Researcher: How does a binder grip a surface where greasy helical side chains lie among acidic ones? The site is on a VapC family toxin from a type II toxin-antitoxin system of unclassified Endozoicomonas, and the design is a 94-residue minibinder.

Target: MSVVYLDSCVVVDVLDTKAPHYEWAVSALEQYEELSISPIAFSEICAPLRTVEEALSLLKDLNLTLRAPCHRTLFLASKKHLEYRRRSGKKSGVLSDFFIGAQAAVEKGRLITRNKGRFSTYFPMLDILCP

Starting binder: GEEELQREKQGVKNLLNRVLSMAQSLLEATEQAFAKGPSEEKAKIIAALKEIIRKLKGLLQAVDDGADLDEVRAKEKEVAEDLEQAKRDYLATQ

Predicted complex (target, then binder):
Amino acid sequence: MSVVYLDSCVVVDVLDTKAPHYEWAVSALEQYEELSISPIAFSEICAPLRTVEEALSLLKDLNLTLRAPCHRTLFLASKKHLEYRRRSGKKSGVLSDFFIGAQAAVEKGRLITRNKGRFSTYFPMLDILCP
Amino acid sequence: GEEELQREKQGVKNLLNRVLSMAQSLLEATEQAFAKGPSEEKAKIIAALKEIIRKLKGLLQAVDDGADLDEVRAKEKEVAEDLEQAKRDYLATQ
């Protein structure tokens, strides 16, 4: 069975009953007992947390596995980010998406995200589950 | 089919167990905070969390008893709203 990654936005949505995509995020999580999260997506969900202990509890409570990226993931993220910068002229604000996308792509996994467009241009073969 | 229904039941139980684990984690944190500094506010949060946990365990049993899964999901959302409030109340004591 291939690995399934949660993007940070889906974690945020499932923790907020008032989010417009709450029910979709909940139904997506129903499909998978085992879920993974990249270090970058994990860092993003830590923003409102007060302690590392809270962050570790959240991983445990949601049954999320934090997975270290391999060297191929890091290399691919760098090259896709460079390609983006050459085409768009932007220098920052999107590097995190390239790490998140590259990890799911290199590991031939699925990425669950609300934001398909952030990943599909530079990771066209990536299996994306979105609303 | 029966296999699809069983998968759907397991999915709803996975959701309930995640919410239950979050409620249990918050209860443990609140009980530790209460031990360090007892207050009526923390006692109310503890009582609310114990009720949330009781409801979640009841919903898990209801799934096993063949309850309508959409009704379980609706009740889970109500419990999740209560848990969000308990979390806000806990943070206000810190």

Modeller: Its first and third helices meet the target. All structures and outcomes here come from computation, so they are plausible forecasts that no measurement has confirmed.

Researcher: The first step puts valine in place of binder Asn14 and histidine in place of Met22 and Glu81. Asn14 touches target Glu33, Met22 touches target Leu15, Asp61 and Leu62, and Glu81 touches target Thr17.

Modeller: It scores far below the starting design. No reliable complex emerges, and the three mutations cannot be judged separately.

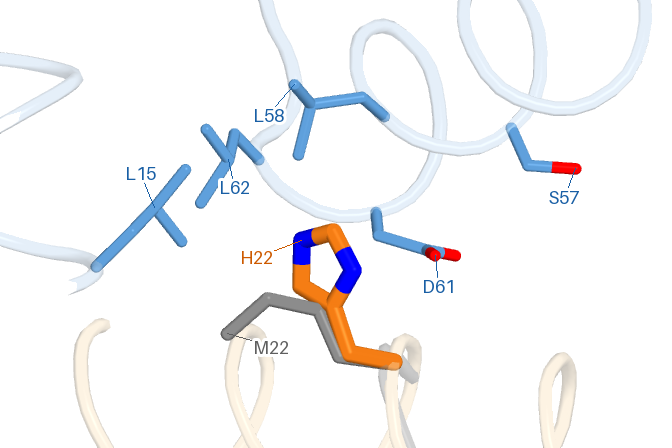
Histidine in place of Met22, overlaid on the parent pose near target Leu15, Asp61 and Leu62, with the old side chain gray, the new orange and target residues blue. These views use one predicted model apiece and draw its polar contacts as dashes; only those that persist from model to model count as bonds in the text.

Researcher: What about just methionine in place of binder Asn14, beside target Glu33?

Modeller: The calculation strongly disfavors it and finds no convincing pose. This acidic edge may suit a small polar amide better than a greasy chain.

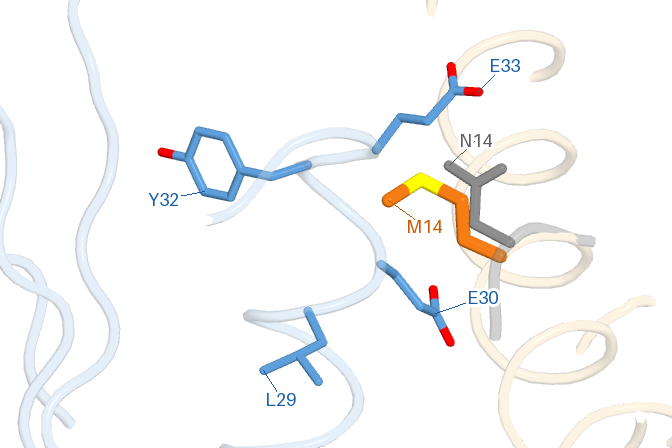
Methionine in place of Asn14, overlaid on the parent pose near target Glu30 and Glu33.

Researcher: Binder Arg18 hydrogen-bonds to the backbone of target Leu29, Tyr32, Glu33 and Leu62. Take isoleucine in place of Arg18, leucine in place of Ala80 and valine in place of Gln94. Ala80 only grazes target Thr17 and Tyr22, and Gln94 target Arg50.

Modeller: Predicted binding is much weaker. Ile18 meets target Leu15, Leu58, Asp61 and Leu62, and Leu80 meets target Leu15 and Thr17. The binder shifts, however, and its Glu8 nears target Glu30. Lost hydrogen bonds and charge repulsion may both contribute.

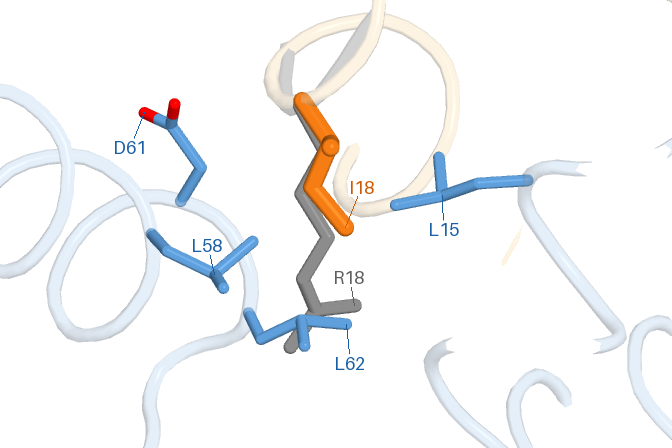
Isoleucine in place of Arg18 near target Leu15, Leu58 and Leu62, with the old binder overlaid on the new pose.

Researcher: Next come glutamate in place of binder Gln6, glutamine in place of Glu76 and aspartate in place of Lys87. Only Glu76 has a steady contact, a hydrogen bond to target Tyr22.

Modeller: This scores above the start and becomes the parent sequence. Gln76 just brushes target Tyr22 and Val26, and the other two still make no lasting contact. Removing a charge near an acidic surface might help, but the contacts don't explain the gain.

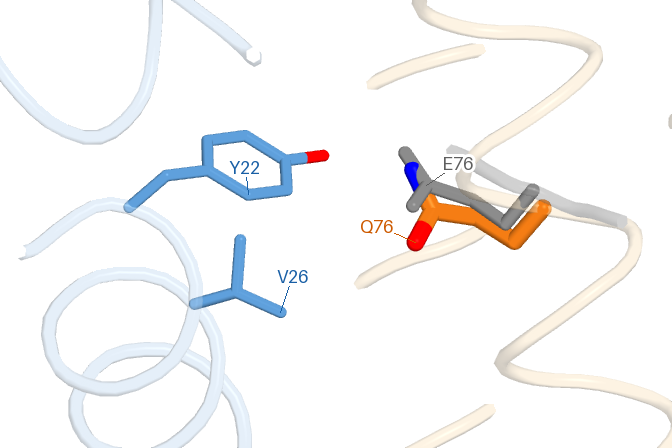
Glutamine in place of Glu76, with target Tyr22 and Val26.

Researcher: And leucine alone in place of binder Arg18, with its backbone hydrogen bonds?

Modeller: It scores level with the parent sequence, which stays. Leu18 lies against target Leu15, Leu58, Asp61 and Leu62, while binder Met22 leaves target Leu15 and gains Glu54. Hydrophobic packing seems to compensate for the hydrogen bonds.

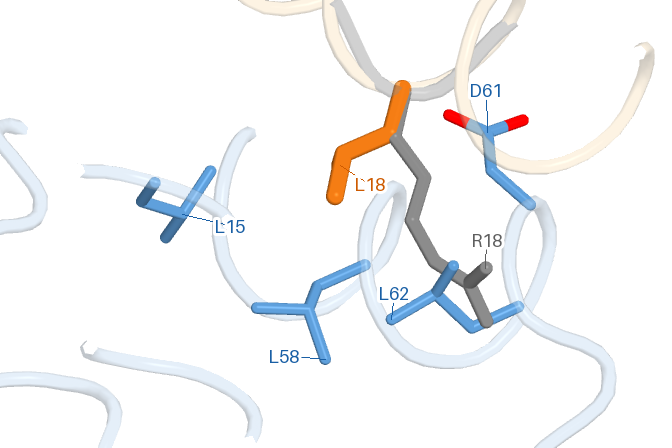
Leucine in place of Arg18 near target Leu15, Leu58 and Leu62, with the old binder overlaid on the new pose.

Researcher: Consider proline in place of binder Ser25, histidine in place of Arg88 and glycine in place of Leu91. Ser25 hydrogen-bonds to target Asp61, Arg88 has no steady partner, and Leu91 skims target Arg50.

Modeller: That is heavily disfavored by the calculation, with no dependable pose. Proline and glycine both tend to destabilize helices, and proline also lacks serine's hydroxyl, so several causes are possible.

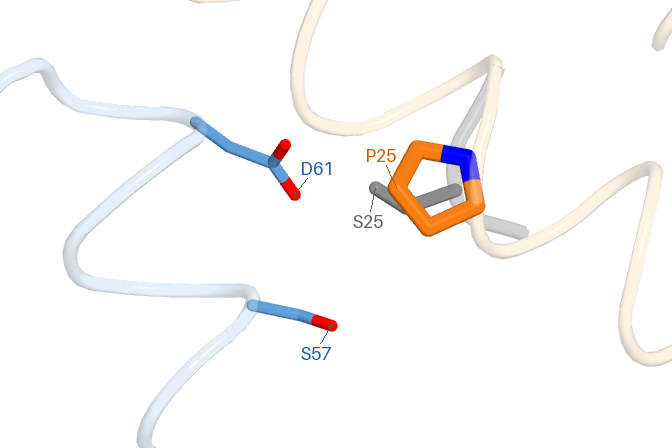
Proline in place of Ser25, overlaid on the parent pose near target Ser57 and Asp61.

Researcher: Now phenylalanine in place of binder Met22, methionine in place of Arg73 and tyrosine in place of Glu84. Met22 sits on target Leu15, Asp61 and Leu62, and Arg73 forms a salt bridge with target Glu30. Glu84 hydrogen-bonds to target Thr17, close to the like charge of Asp16.

Modeller: The variant scores far below the parent sequence, and its placement is uncertain. Losing two polar anchors while adding two bulky rings may be too much at once.

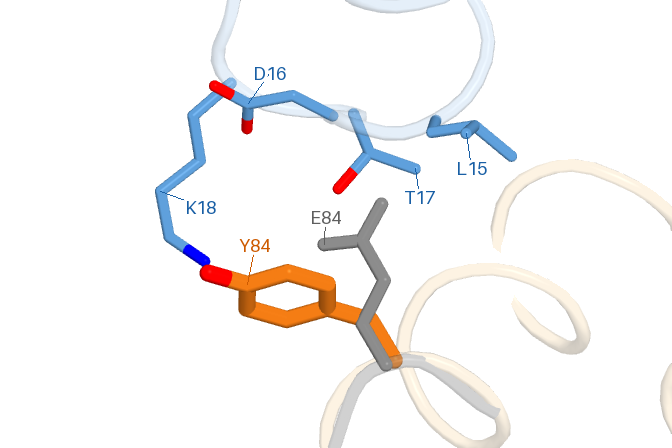
Tyrosine in place of Glu84, overlaid on the parent pose near target Asp16 and Thr17.

Researcher: What does glutamate in place of binder Arg18 do among those target backbone groups?

Modeller: Predicted binding is far weaker, with no credible pose. A carboxylate cannot donate hydrogen bonds to carbonyls or pack like leucine, and nearby target acids probably repel it.

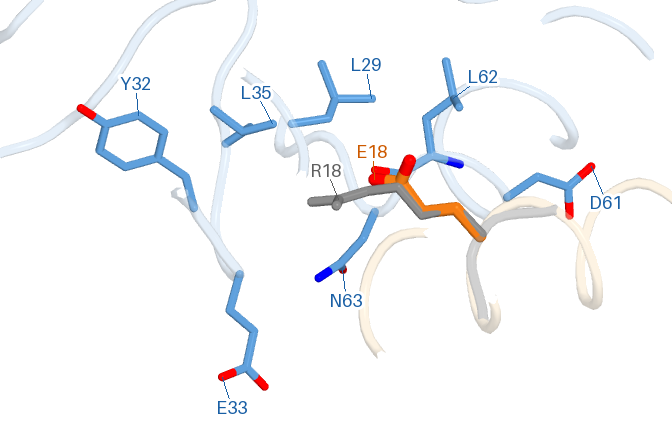
Glutamate in place of Arg18, overlaid on the parent pose near target Tyr32, Glu33 and Leu62.

Researcher: This step has glutamate in place of binder Leu5, leucine in place of Val12 and glutamine in place of Ser21. Leu5 has no stable target contact, Val12 grazes target Glu30, and Ser21 hydrogen-bonds to target Asp61.

Modeller: The calculation disfavors it by a wide margin. Gln21 bonds to the backbone of target Lys60 and Asp61, and the other positions remain peripheral. These contacts leave the drop unexplained.

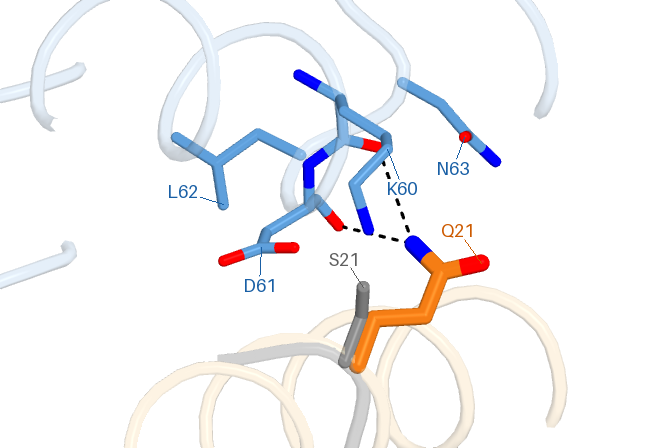
Glutamine in place of Ser21, with target Lys60 and Asp61.

Researcher: How about methionine in place of binder Leu15, which rests on target Val26 and Glu30?

Modeller: Predicted binding is stronger, and this becomes the parent sequence. Met15 contacts target Val14, Val26 and Leu29. Its longer, flexible chain apparently reaches further into the hydrophobic patch.

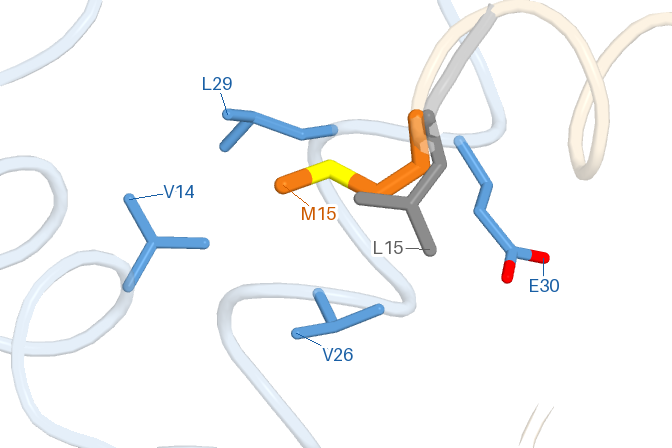
Methionine in place of Leu15, with target Val14, Val26, Leu29 and Glu30.

Researcher: Binder Lys77 lies on target Thr17 and Tyr22 and pairs with Glu23. What of arginine in place of Lys77?

Modeller: The calculation has no real preference, so lysine stays. Arginine keeps the salt bridge and tyrosine contact and bonds to the backbone of target Thr17. Either long cation seems adequate.

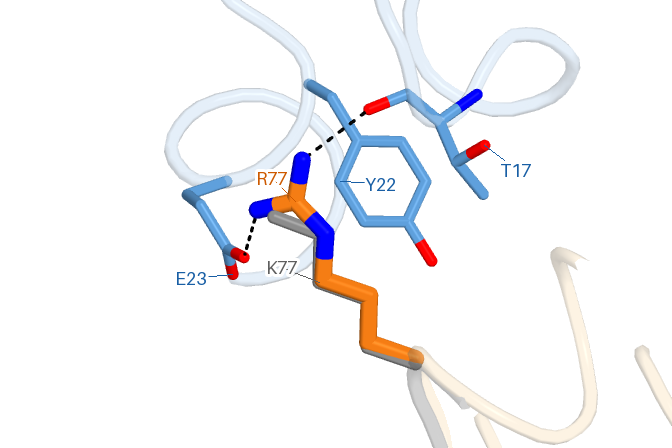
Arginine in place of Lys77, with target Thr17, Tyr22 and Glu23.

Researcher: And tyrosine in place of binder Arg73, the partner of target Glu30?

Modeller: That scores below the parent sequence. The ring settles against target Glu23 and Val26, which evidently fails to repay the lost salt bridge.

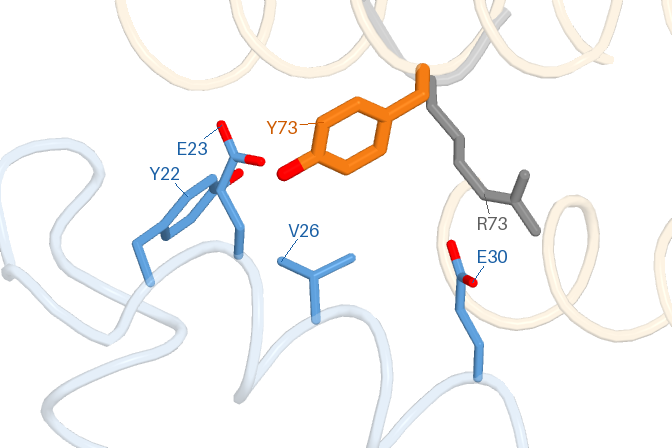
Tyrosine in place of Arg73, with target Glu23, Val26 and Glu30.

Researcher: Take arginine in place of binder Gly11, glycine in place of Ser21 and leucine in place of Met22. Gly11 skims target Glu30, Ser21 bonds to target Asp61, and Met22 covers target Leu15, Asp61 and Leu62.

Modeller: Predicted binding hardly changes, and none is kept. Arg11 touches target Glu30, Gly21 gives up the hydrogen bond, and Leu22 retains methionine's partners. Gains and losses may cancel.

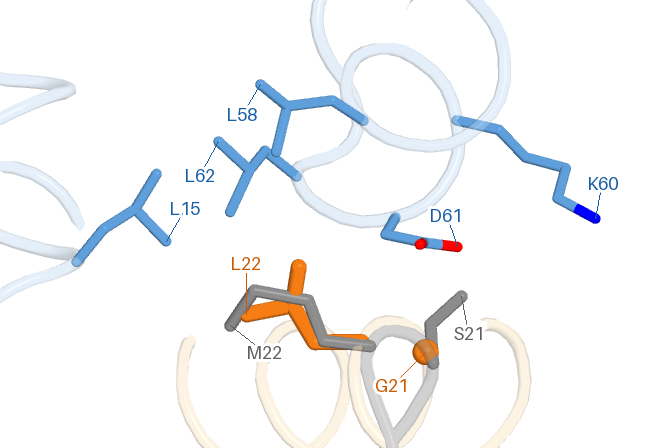
Leucine in place of Met22 and glycine in place of Ser21, with target Leu15, Asp61 and Leu62.

Researcher: What about only threonine in place of binder Ser21, at target Asp61?

Modeller: The two score about equally, so serine remains. Threonine touches target Asp61 without a hydrogen bond, suggesting that this bond is dispensable.

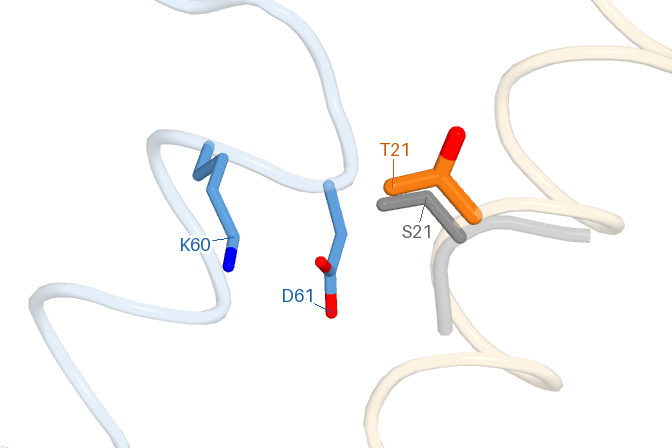
Threonine in place of Ser21, with target Lys60 and Asp61.

Researcher: Now leucine in place of binder Met22, arginine in place of Lys77 and methionine in place of Glu81. The old residues contact, respectively, target Leu15, Asp61 and Leu62; target Thr17, Tyr22 and Glu23; and target Thr17.

Modeller: The set is neither favored nor disfavored, and the parent sequence stands. Leu22 loses target Leu62, but Arg77 keeps the salt bridge and Met81 still touches target Thr17. Largely preserved contacts probably explain the tie.

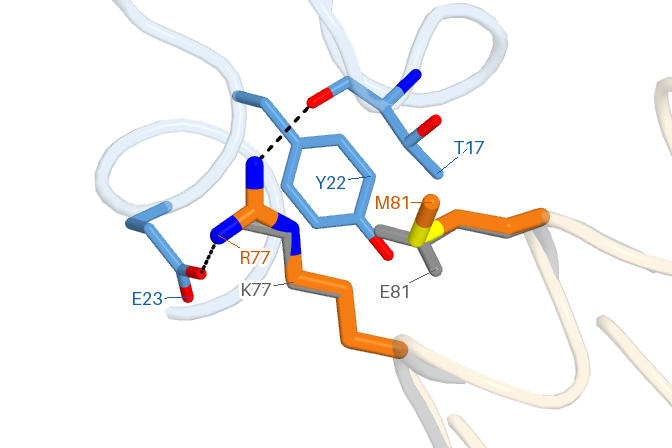
Arginine in place of Lys77 and methionine in place of Glu81, with target Thr17, Tyr22 and Glu23.

Researcher: Suppose asparagine goes in place of binder Arg18, which bonds to the target backbone and lies on Leu29 and Leu62.

Modeller: Predicted binding is weaker. Asn18 touches only target Leu62, and binder Asn14 loses target Glu33. Asparagine seems too short for arginine's bonds and too polar for leucine's packing.

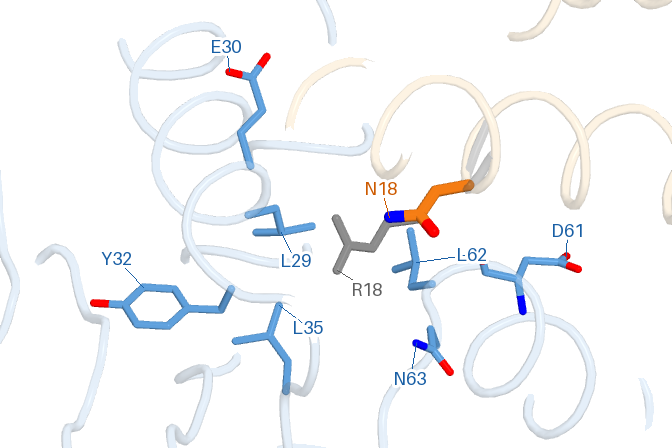
Asparagine in place of Arg18, with target Leu29, Tyr32 and Leu62.

Researcher: And phenylalanine in place of binder Met15, on target Val14, Val26 and Leu29?

Modeller: It scores much like methionine, which is retained. The ring contacts the same three residues, so covering them may matter more than side-chain shape.

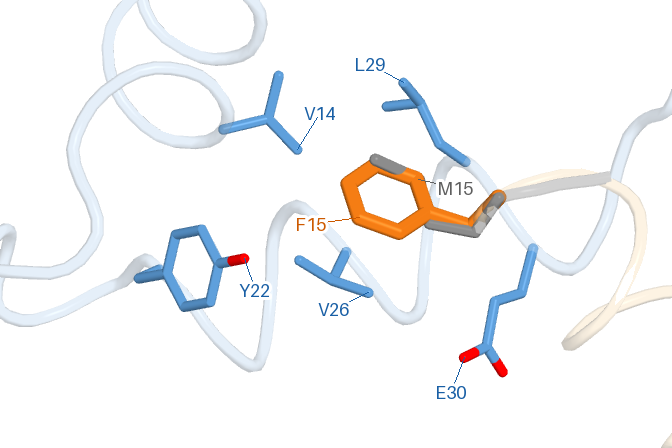
Phenylalanine in place of Met15, with target Val14, Val26 and Leu29.

Researcher: Next, asparagine in place of binder Val12, isoleucine in place of Asn14 and glutamate in place of Leu91. Asn14 touches target Glu33, while Val12 and Leu91 just brush target Glu30 and Arg50, respectively.

Modeller: This scores far below the parent sequence and yields no trustworthy complex. It fits the other hydrophobic replacements of Asn14, though the accompanying mutations could contribute.

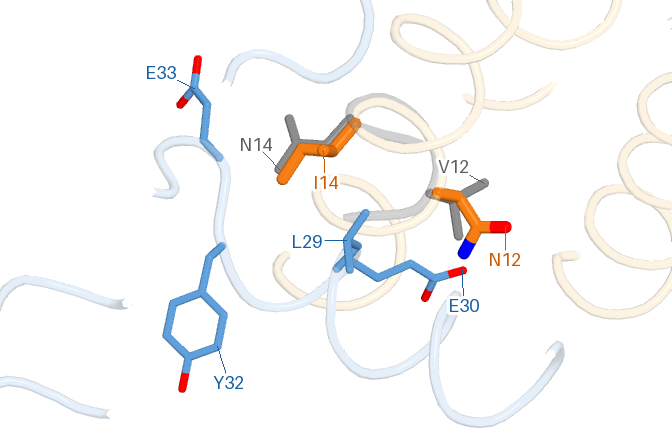
Isoleucine in place of Asn14 and asparagine in place of Val12, overlaid on the parent pose near target Glu30 and Glu33.

Researcher: What of lysine in place of binder Arg18, glutamine in place of Ser21 and histidine in place of Met22? The old residues engage, respectively, the target backbone, target Asp61, and target Leu15, Asp61 and Leu62.

Modeller: The calculation disfavors it. Lys18 keeps backbone bonds only to target Tyr32 and Glu33, and Gln21 touches target Lys60 and Asp61. His22 bonds to target Asp61 but leaves both leucines. Fewer backbone bonds and poorer hydrophobic cover could each matter.

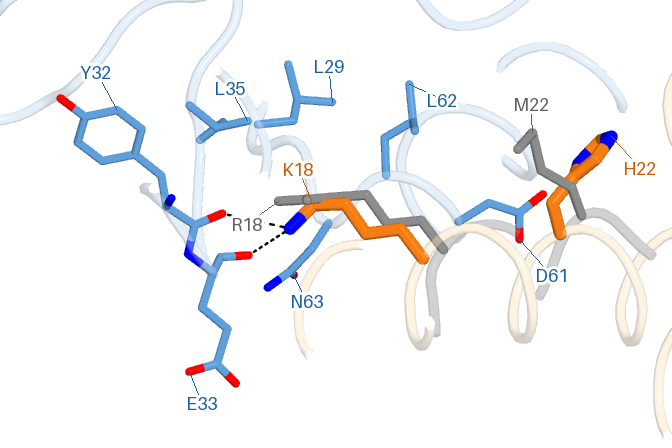
Lysine in place of Arg18 and histidine in place of Met22, with target Tyr32, Glu33, Asp61 and Leu62.

Researcher: Which design comes out best overall?

Modeller: The one with glutamate in place of Gln6, methionine in place of Leu15, glutamine in place of Glu76 and aspartate in place of Lys87. It scores far above the start, with a confidently predicted interface.

Final binder: GEEELEREKQGVKNMLNRVLSMAQSLLEATEQAFAKGPSEEKAKIIAALKEIIRKLKGLLQAVDDGADLDEVRAKQKEVAEDLEQADRDYLATQ

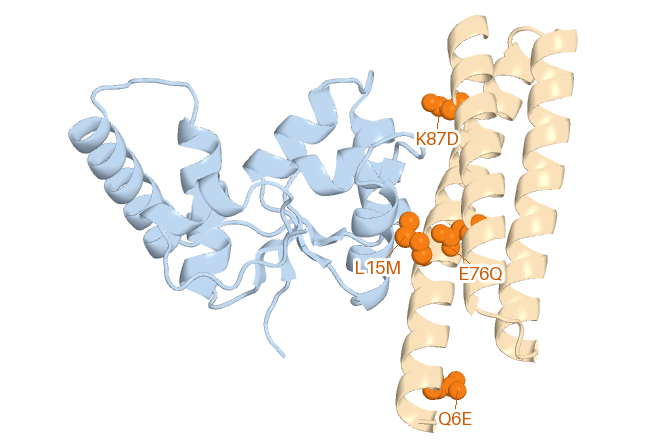
The final complex, with the target pale blue, the binder pale orange and side chains that differ from the start as orange spheres.

Researcher: So what does this target want from a binder?

Modeller: The predictions favor methionine or phenylalanine at binder position 15, covering target Val14, Val26 and Leu29. Position 18 suits arginine for backbone hydrogen bonds, or leucine for packing. Methionine at 22 covers target Leu15 and Leu62, and leucine appears tolerable there in combination.

Around that core, they favor asparagine at 14, arginine at 73 for target Glu30, and lysine or arginine at 77 for target Glu23. Binder Ser25 and Glu84 hydrogen-bond to target Asp61 and Thr17, respectively, though neither is changed alone. Position 21 accepts serine or threonine.

The calculation disfavors methionine at 14, and probably other greasy residues there, along with glutamate or asparagine at 18 and tyrosine at 73. Glutamine at 21, histidine at 22 and proline at 25 appear only in disfavored combinations, so the case against them is less certain.